Mutational analysis of an antibody Fv modelled against RhaS

The target is the HTH-type transcriptional activator RhaS from Actinomycetes, possibly a single domain of it: MRTLTGAFVAATGVTPLQYQQDLRMGHAELPLATTDRAVEQVARDCGYADPRHFRRLFTHRYGVSPRAFRAAVA

The starting Fv, numbered sequentially along each chain, is: VH: QVQLKESGPDLVQPSQTLSLTCTVSGFSLTRYFVHWVRQPPGKGLEWVGTLFTQGVTLYNSALKSRLSISRDTSKNQVFLKLSSLETEDTAMYYCTREDPEQPDGRYFDYWGQGTSVTVSS VL: DIQMTQTTSSLSASLGDRVTFSCRASQDVSNYLNWYQQKPDGTVKLLIFYASKLESGVPSRFSGSGSGTDYSLTIANLEQEDFATYFCQQLYNIIATFGSGTKLEIK

This is the structural model for those sequences.
């Protein structure tokens, strides 16, 4: 496992877990832009158990809260 | 290696629609944001709009009513359409990239060379 | 929108000089402040991100400083290739805004 993880980090610059998490966050864009689904539910659908963690990461990556993103892209 | 390249017509007429293409390589449009930025002659840089990783878009409010950004991920292309052109839309147009997963702030790390567009009768 | 002000539109300097560019934001941007170089041919590249971090491949004679609303770019020991236009940019929020730019001209 560590040998495979090391090769993955060398090739991609991140761990396999970090890569998987990065992909999940992007899946929030369409539900936020195209539905009225609650932010907590969007977080769960993207594989985040803790909505506070989801909101913090989303804000870091998008520069606004999920609610504000929805309002801006509407 | 990471590259972005803008292409499209260099001369268009008022009231027509501008169609530009940004062709990217060395990265995936499903992983990075792509922005359009323009610069009128002798003026500063103006953000035009953003394409997010799943195709959601955000537009400069001053241009929103005339602006459409879209993509074809299988061809590594991002498109900009700006309708009802005016001479004030004359500018150098750039596409540029942002890594949303970068931990140390937000910034545009790679830029295309730009494509010059003149809107003139 | 967050307005970015670069009051000086042009600076004149000689090879080997030290120059400083100023940039002011209309509100605190918490170091989400970047600097870009635009060459005369129109090509743009990132120099400094997150107020003070140097992009890979950029010479160490470039440095950034500041916080809150006031930020600076400094070039030490000016070289011929440094005569260009310099833009600041905030990305504190989802909408990017740029300063009007400061052109560095050879004296």
């Amino acid at each position: 496992m560590r040998t495979l993880t090391g090769a993955f980090v060398a090739a991609t610059g991140v761990t396999p877990l970090q890569y998987q998490q990065d992909l999940r966050m992007g899946h929030a864009e369409l539900p936020l832009a195209t539905t009225d689904r609650a932010v907590e539910q969007v977080a769960r659908d993207c594989g985040y158990a803790d909505p506070r963690h989801f909101r913090r990461l989303f804000t870091h990556r998008y520069g606004v809260s999920p609610r504000a993103f929805r309002a801006a892209v509407a | 290696q990471v590259q972005l390249k803008e292409s499209g017509p260099d001369l268009v007429q008022p009231s027509q629609t501008l169609s530009l293409t940004c062709t990217v390589s060395g990265f995936s449009l499903t992983r990075y944001f792509v922005h359009w930025v323009r610069q009128p002659p002798g003026k500063g840089l103006e953000w035009v709009g953003t394409l997010f990783t799943q195709g959601v878009t955000l537009y400069n409010s001053a241009l929103k009513s005339r602006l459409s950004i879209s993509r074809d991920t299988s061809k590594n292309q991002v498109f900009l359409k700006l309708s009802s052109l005016e001479t004030e839309d004359t500018a150098m147009y750039y596409c540029t990239r942002e890594d949303p997963e970068q931990p140390d702030g937000r910034y545009f790390d790679y830029w295309g060379q730009g494509t010059s567009v003149t809107v003139s009768s | 929108d967050i307005q970015m002000t670069q009051t000086t539109s042009s600076l004149s300097a000689s090879l080997g000089d030290r120059v400083t560019f100023s940039c002011r934001a209309s509100q605190d941007v918490s170091n989400y402040l970047n600097w870009y170089q635009q060459k005369p041919d129109g090509t743009v590249k990132l120099l400094i991100f997150y107020a003070s971090k140097l992009e890979s491949g950029v010479p160490s004679r470039f440095s950034g400083s500041g916080s809150g609303t006031d930020y600076s770019l400094t070039i030490a020991n000016l070289e011929q290739e440094d005569f260009a236009t310099y833009f600041c940019q905030q990305l504190y929020n989802i909408i990017a805004t740029f300063g009007s730019g400061t052109k560095l001209e050879i004296k």

Nothing here is measured in the laboratory; every structure and every effect on binding is a computational prediction.

The VH F33W+P100L mutant is predicted to grip the target less tightly than the starting design, which remains the incumbent. VH W33 rests on target Y62 as the phenylalanine did, and VH L100, like the proline, only grazes target R61. However, VH E101 loses its salt bridge to that arginine and VH R106 leaves target G63, suggesting that the added bulk disturbs CDR-H3.

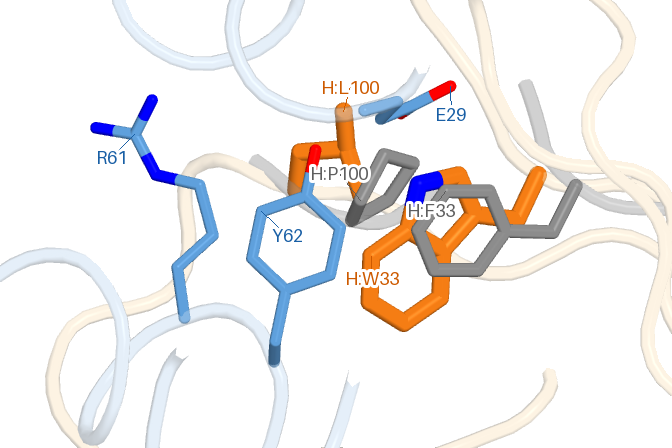
VH F33W+P100L near target E29, R61 and Y62, with old side chains in gray, new ones in orange and target residues in blue. In every panel, a dashed line is a polar contact in that particular model; the discussion ignores those that don't recur across predictions.

The predicted effect of VH V56P on binding is favorable, and this mutant becomes the incumbent. The CDR-H2 proline keeps the valine's contacts with target E29, L30, A33 and V73, though not F69. Nearby contacts rearrange: VH F52 trades target E29 for V73, and VH T57 gains a main-chain hydrogen bond with target A74. The rigid ring may hold the loop in a shape suited to this largely nonpolar helical surface.

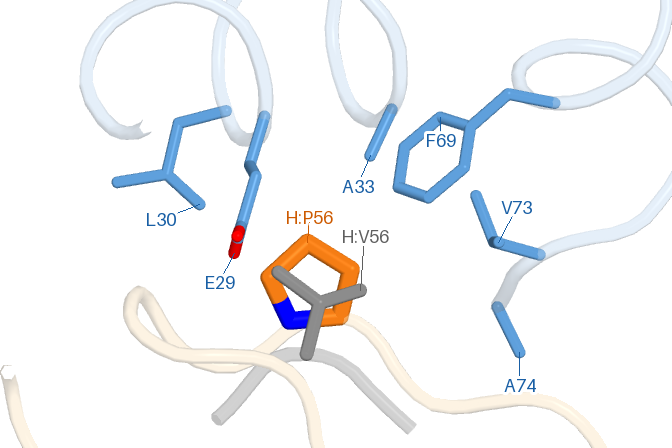
VH V56P with target E29, L30, A33, F69, V73 and A74.

VH F33N with VL I94W looks, in the model, like a far worse binder than the incumbent. No reliable pose emerges. The mutations remove the aromatic ring against target Y62 and put a bulky indole where the CDR-L3 isoleucine met target V64 and F69; either could be responsible.

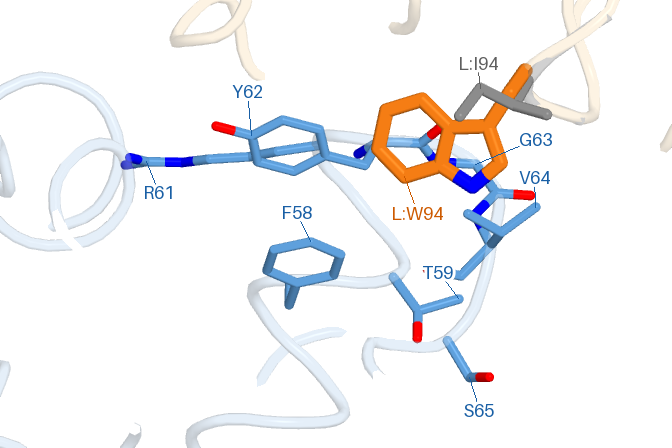
VL I94W, laid onto the incumbent's pose, with target F58, T59, R61, Y62, G63, V64 and S65.

For VH F33Y, computed affinity is severely compromised. The CDR-H1 tyrosine still lies against target Y62, and VH P100 even gains contact with target R61, so the contacts do not explain the loss. Since only a hydroxyl is added, the site may have little tolerance for extra size or polarity.

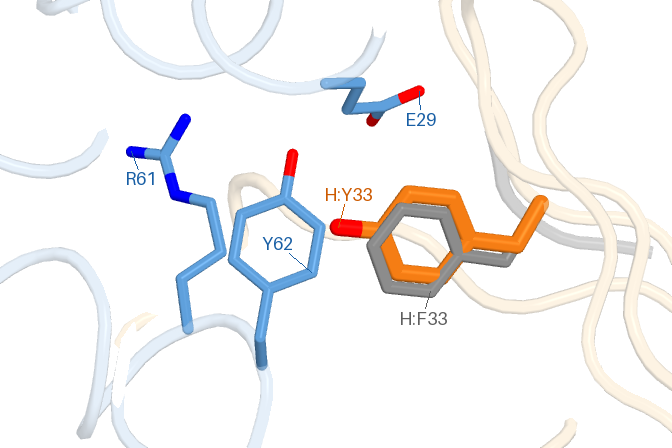
VH F33Y with target E29, R61 and Y62.

The VH F33L+P103Y mutant is expected to hold the target far less tightly. It cannot be placed with confidence. In the incumbent, VH P103 of CDR-H3 nestles against target F8, P16, Y19 and Q20, where tyrosine may be too large, but the loss of the ring at VH 33 is an equally plausible cause.

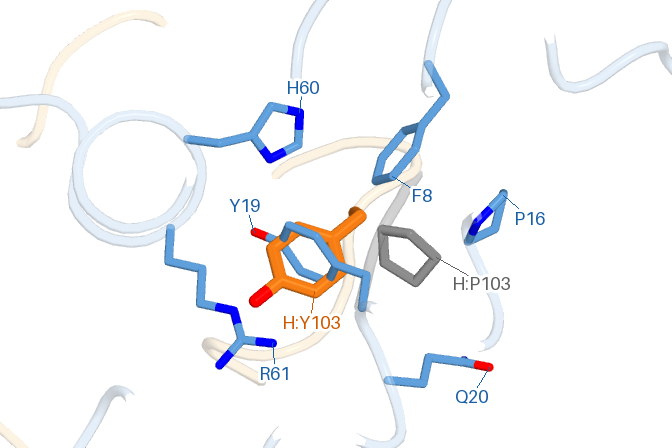
VH P103Y, laid onto the incumbent's pose, with target F8, P16, Y19, Q20, H60 and R61.

The modelled effect of VH F52V+T53S+E101D with VL Y92I is strongly unfavorable. VH V52 retains target Y62 and F69 but exchanges V73 for E29, and VH S53 preserves the hydrogen bonding to target E29. VH D101 keeps the salt bridge to target R61 while pressing its negative charge close to target D22. VL I92, like the tyrosine, merely brushes target G63. Charge repulsion and altered CDR-H2 packing may both contribute.

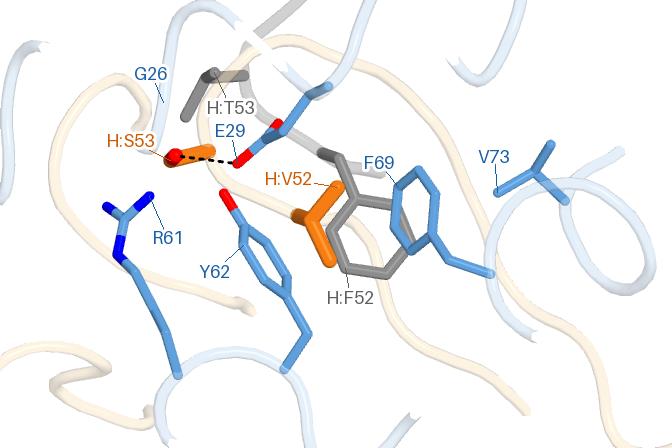
VH F52V+T53S with target G26, E29, R61, Y62, F69 and V73.

VH E101L+D104Y is predicted to be a better binder than the incumbent and replaces it. VH L101 gives up the salt bridge to target R61 and leans on target L23 instead. Where VH D104 had no stable contact, the tyrosine reaches target L4, F8 and P16, and the VH P100 backbone now hydrogen-bonds to target Y19. Covering a hydrophobic patch and removing acidic groups from a loop near target D22 could each help, though the mutations are not tested separately.

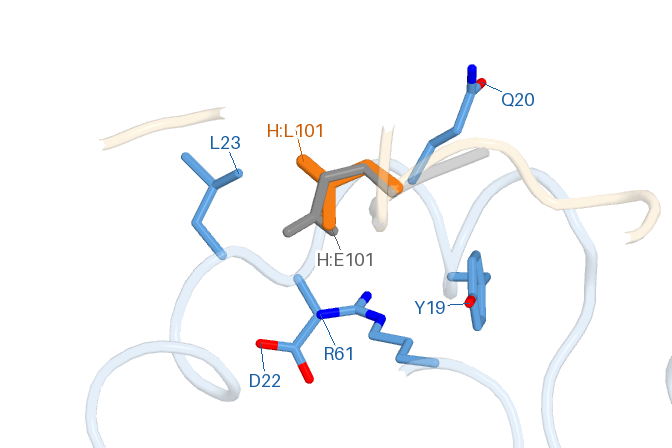
VH E101L with target Y19, Q20, D22, L23 and R61.

With VH F52Y+T57I, predicted affinity falls steeply. No dependable pose remains. VH F52 had sat among target Y62, F69 and V73, a nonpolar setting that may not accept a hydroxyl. VH T57 bonded to target A74 through its backbone, which isoleucine could disturb only indirectly.

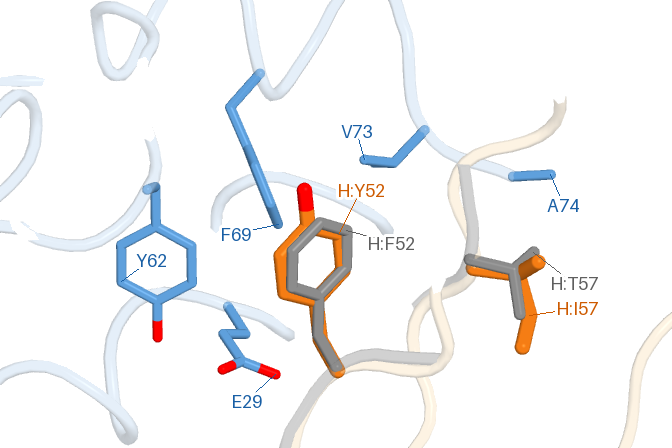
VH F52Y+T57I, laid onto the incumbent's pose, with target E29, Y62, F69, V73 and A74.

The mutant carrying VH L101P and VL I94L has a weaker predicted grip. The pose shifts: VH P101 leaves target L23 for D22, H60 and R61, and both VH P103 and Y104 lose target F8. VL L94 keeps target V64 and adds F69, but lacks the isoleucine's main-chain hydrogen bond with target G63. The new contacts apparently fail to compensate for those lost.

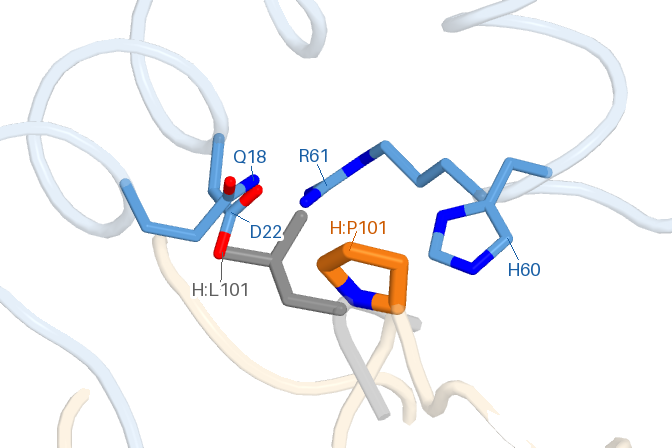
VH L101P with target Q18, D22, H60 and R61, the incumbent laid onto the new pose.

The computed effect of VH P100A is essentially null, and the proline is retained. The backbone hydrogen bond at this position switches from target Y19 to R61. Because the interaction uses the main chain, the ring itself seems dispensable.

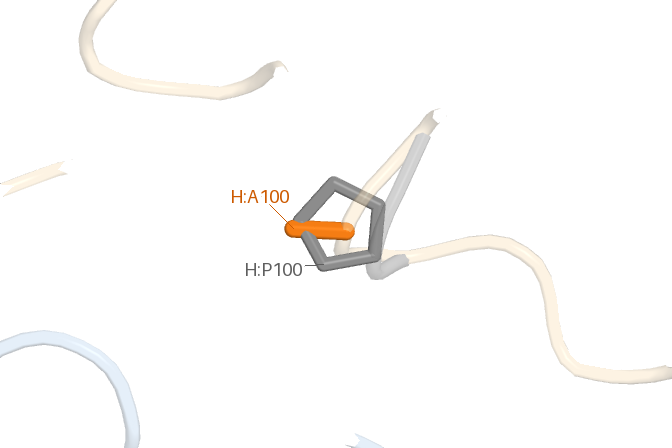
VH P100A, with no target residue close enough to be drawn.

VH G55E+L101Q+P103A+R106S is modelled as a far poorer binder than the incumbent. It yields no trustworthy pose. VH 55, previously just touching target E29, acquires a like charge; VH 101 turns polar beside target L23; VH 103 loses its ring against target F8 and Y19; and VH 106 loses the side chain that bonded to the target R61 backbone. The damage cannot be assigned to any one mutation.

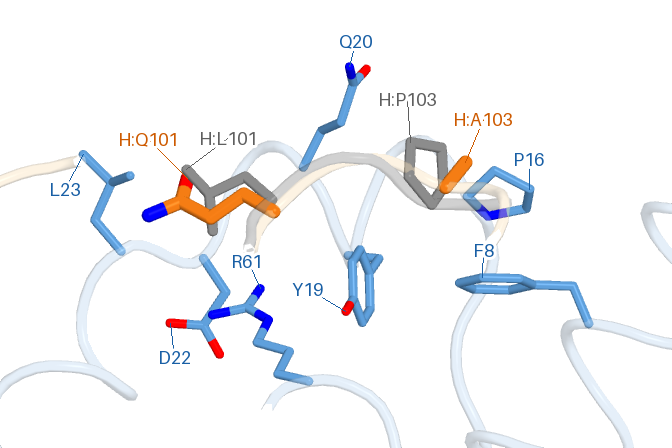
VH P103A+L101Q, laid onto the incumbent's pose, with target F8, P16, Y19, Q20, D22, L23 and R61.

Expected affinity for VH G55A+L58I is greatly reduced. Again the pose is uncertain. VH L58 had rested on target A72, and isoleucine preserves its size and nonpolar character. VH G55 makes little contact, but glycine permits backbone angles that alanine disfavors, which the CDR-H2 turn may need.

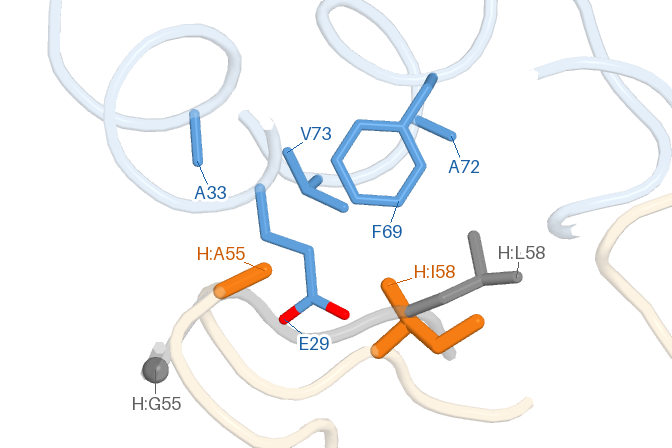
VH G55A+L58I with target E29, A33, F69, A72 and V73.

The VH T53S mutant is predicted to grip the target much less tightly. Removing a methyl group is enough to leave no credible pose. VH T53 hydrogen-bonds to target E29 through backbone and side chain, as serine also did in the earlier combined mutant. Threonine's branching may therefore matter by steadying this arrangement.

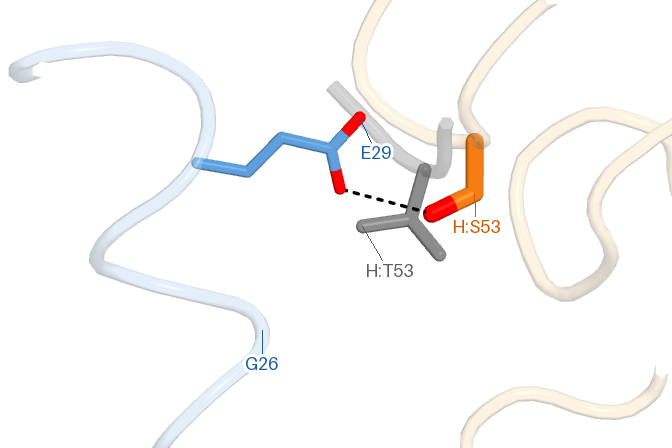
VH T53S with target G26 and E29.

The predicted effect of VH G55D+P103W is highly unfavorable. VH D55 only skims target E29, while VH W103 abandons target F8, P16, Y19 and Q20 for V14, and VH Y104 also loses target F8. The indole seems too large for the proline's niche, although the loss of glycine may contribute.

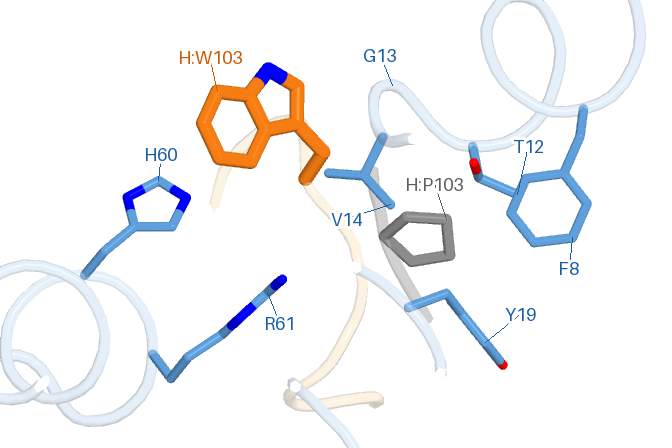
VH P103W with target F8, T12, G13, V14, Y19, H60 and R61.

VH F52Y+R106E looks, by prediction, like a much weaker binder than the incumbent. Its placement is unresolved, as with the previous mutant containing VH F52Y, which strengthens suspicion of that hydroxyl. The glutamate side chain also cannot donate the hydrogen bond that VH R106 gave to the target R61 backbone.

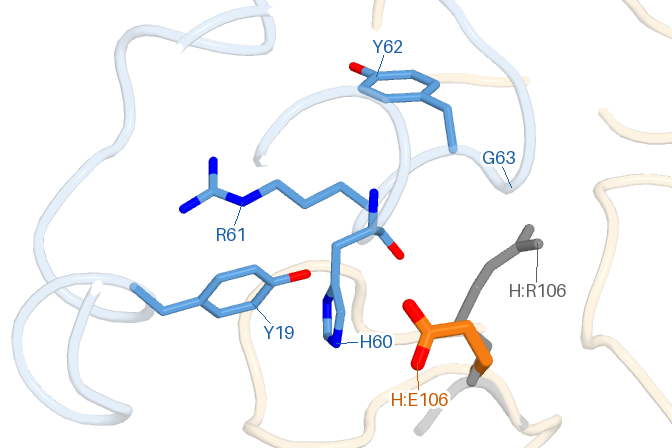
VH R106E, laid onto the incumbent's pose, with target Y19, H60, R61, Y62 and G63.

For VH L58I+E98Q+L101Q with VL Y92F, computed affinity is improved, and this mutant becomes the incumbent. VH Q101 keeps contact with target L23 and adds hydrogen bonds to target R61 and the backbone of Q20 and D22; a neutral amide plausibly suits this mix of charges. VH I58 extends from target A72 to V73, and VH R31 gains target L23. VH Q98 loses the glutamate's faint contact with target R61, while VL F92 still only grazes target G63. No mutation can be credited alone, but VH L58I and L101Q are evidently tolerable here, which points to their partners, notably those at VH G55, in the earlier losses.

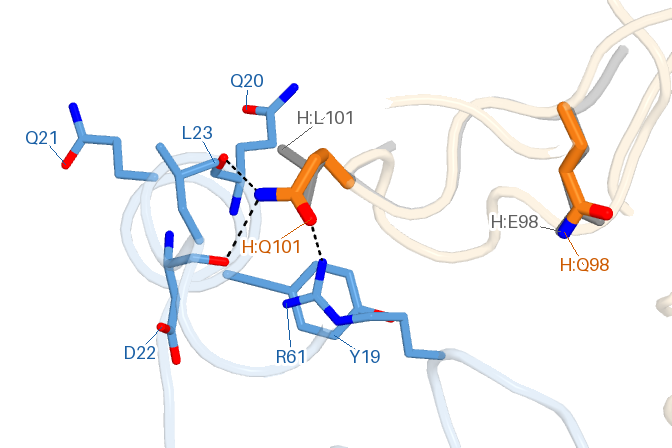
VH L101Q+E98Q with target Y19, Q20, Q21, D22, L23 and R61.

This last incumbent is the best design overall, with a confidently modelled interface and far better predicted binding than the start. It carries VH V56P+L58I+E98Q+E101Q+D104Y and VL Y92F: VH: QVQLKESGPDLVQPSQTLSLTCTVSGFSLTRYFVHWVRQPPGKGLEWVGTLFTQGPTIYNSALKSRLSISRDTSKNQVFLKLSSLETEDTAMYYCTRQDPQQPYGRYFDYWGQGTSVTVSS VL: DIQMTQTTSSLSASLGDRVTFSCRASQDVSNYLNWYQQKPDGTVKLLIFYASKLESGVPSRFSGSGSGTDYSLTIANLEQEDFATYFCQQLFNIIATFGSGTKLEIK

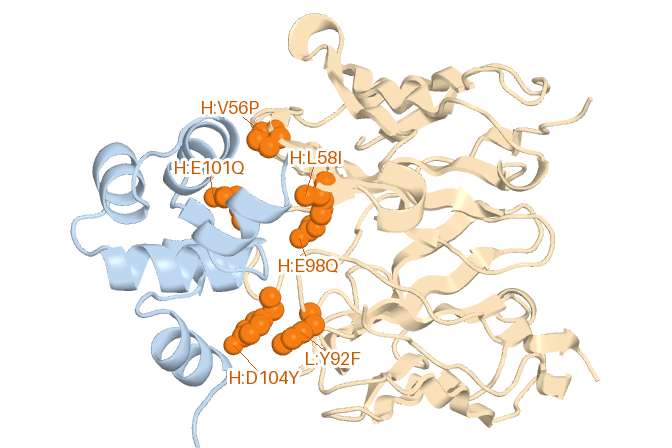
The final complex, with the target in pale blue, the binder in pale orange and side chains that differ from the start as orange spheres.

The predictions favor a binder that covers the target's nonpolar surfaces with closely fitted side chains. Around target Y62, F69 and V73, they favor phenylalanine at VH 33 and 52, with isoleucine at VL 94 against target V64 and F69. Along target E29, L30, A33 and A72, they favor threonine at VH 53 for hydrogen bonding, glycine at VH 55, proline at VH 56 and an aliphatic residue at VH 58. At target F8, the favored pairing is a compact proline at VH 103 and tyrosine at VH 104. The polar surroundings of target D22 and R61 appear to suit a neutral glutamine at VH 101, with arginine at VH 106 bonding to the nearby target backbone.

The clearest changes to avoid are a hydroxyl on the VH 33 ring and serine at VH 53, each sharply unfavorable in the model on its own. On evidence from combined mutants only, the predictions also argue against tyrosine at VH 52, any side chain at VH 55, large aromatics at VH 103 and negative charge close to target D22.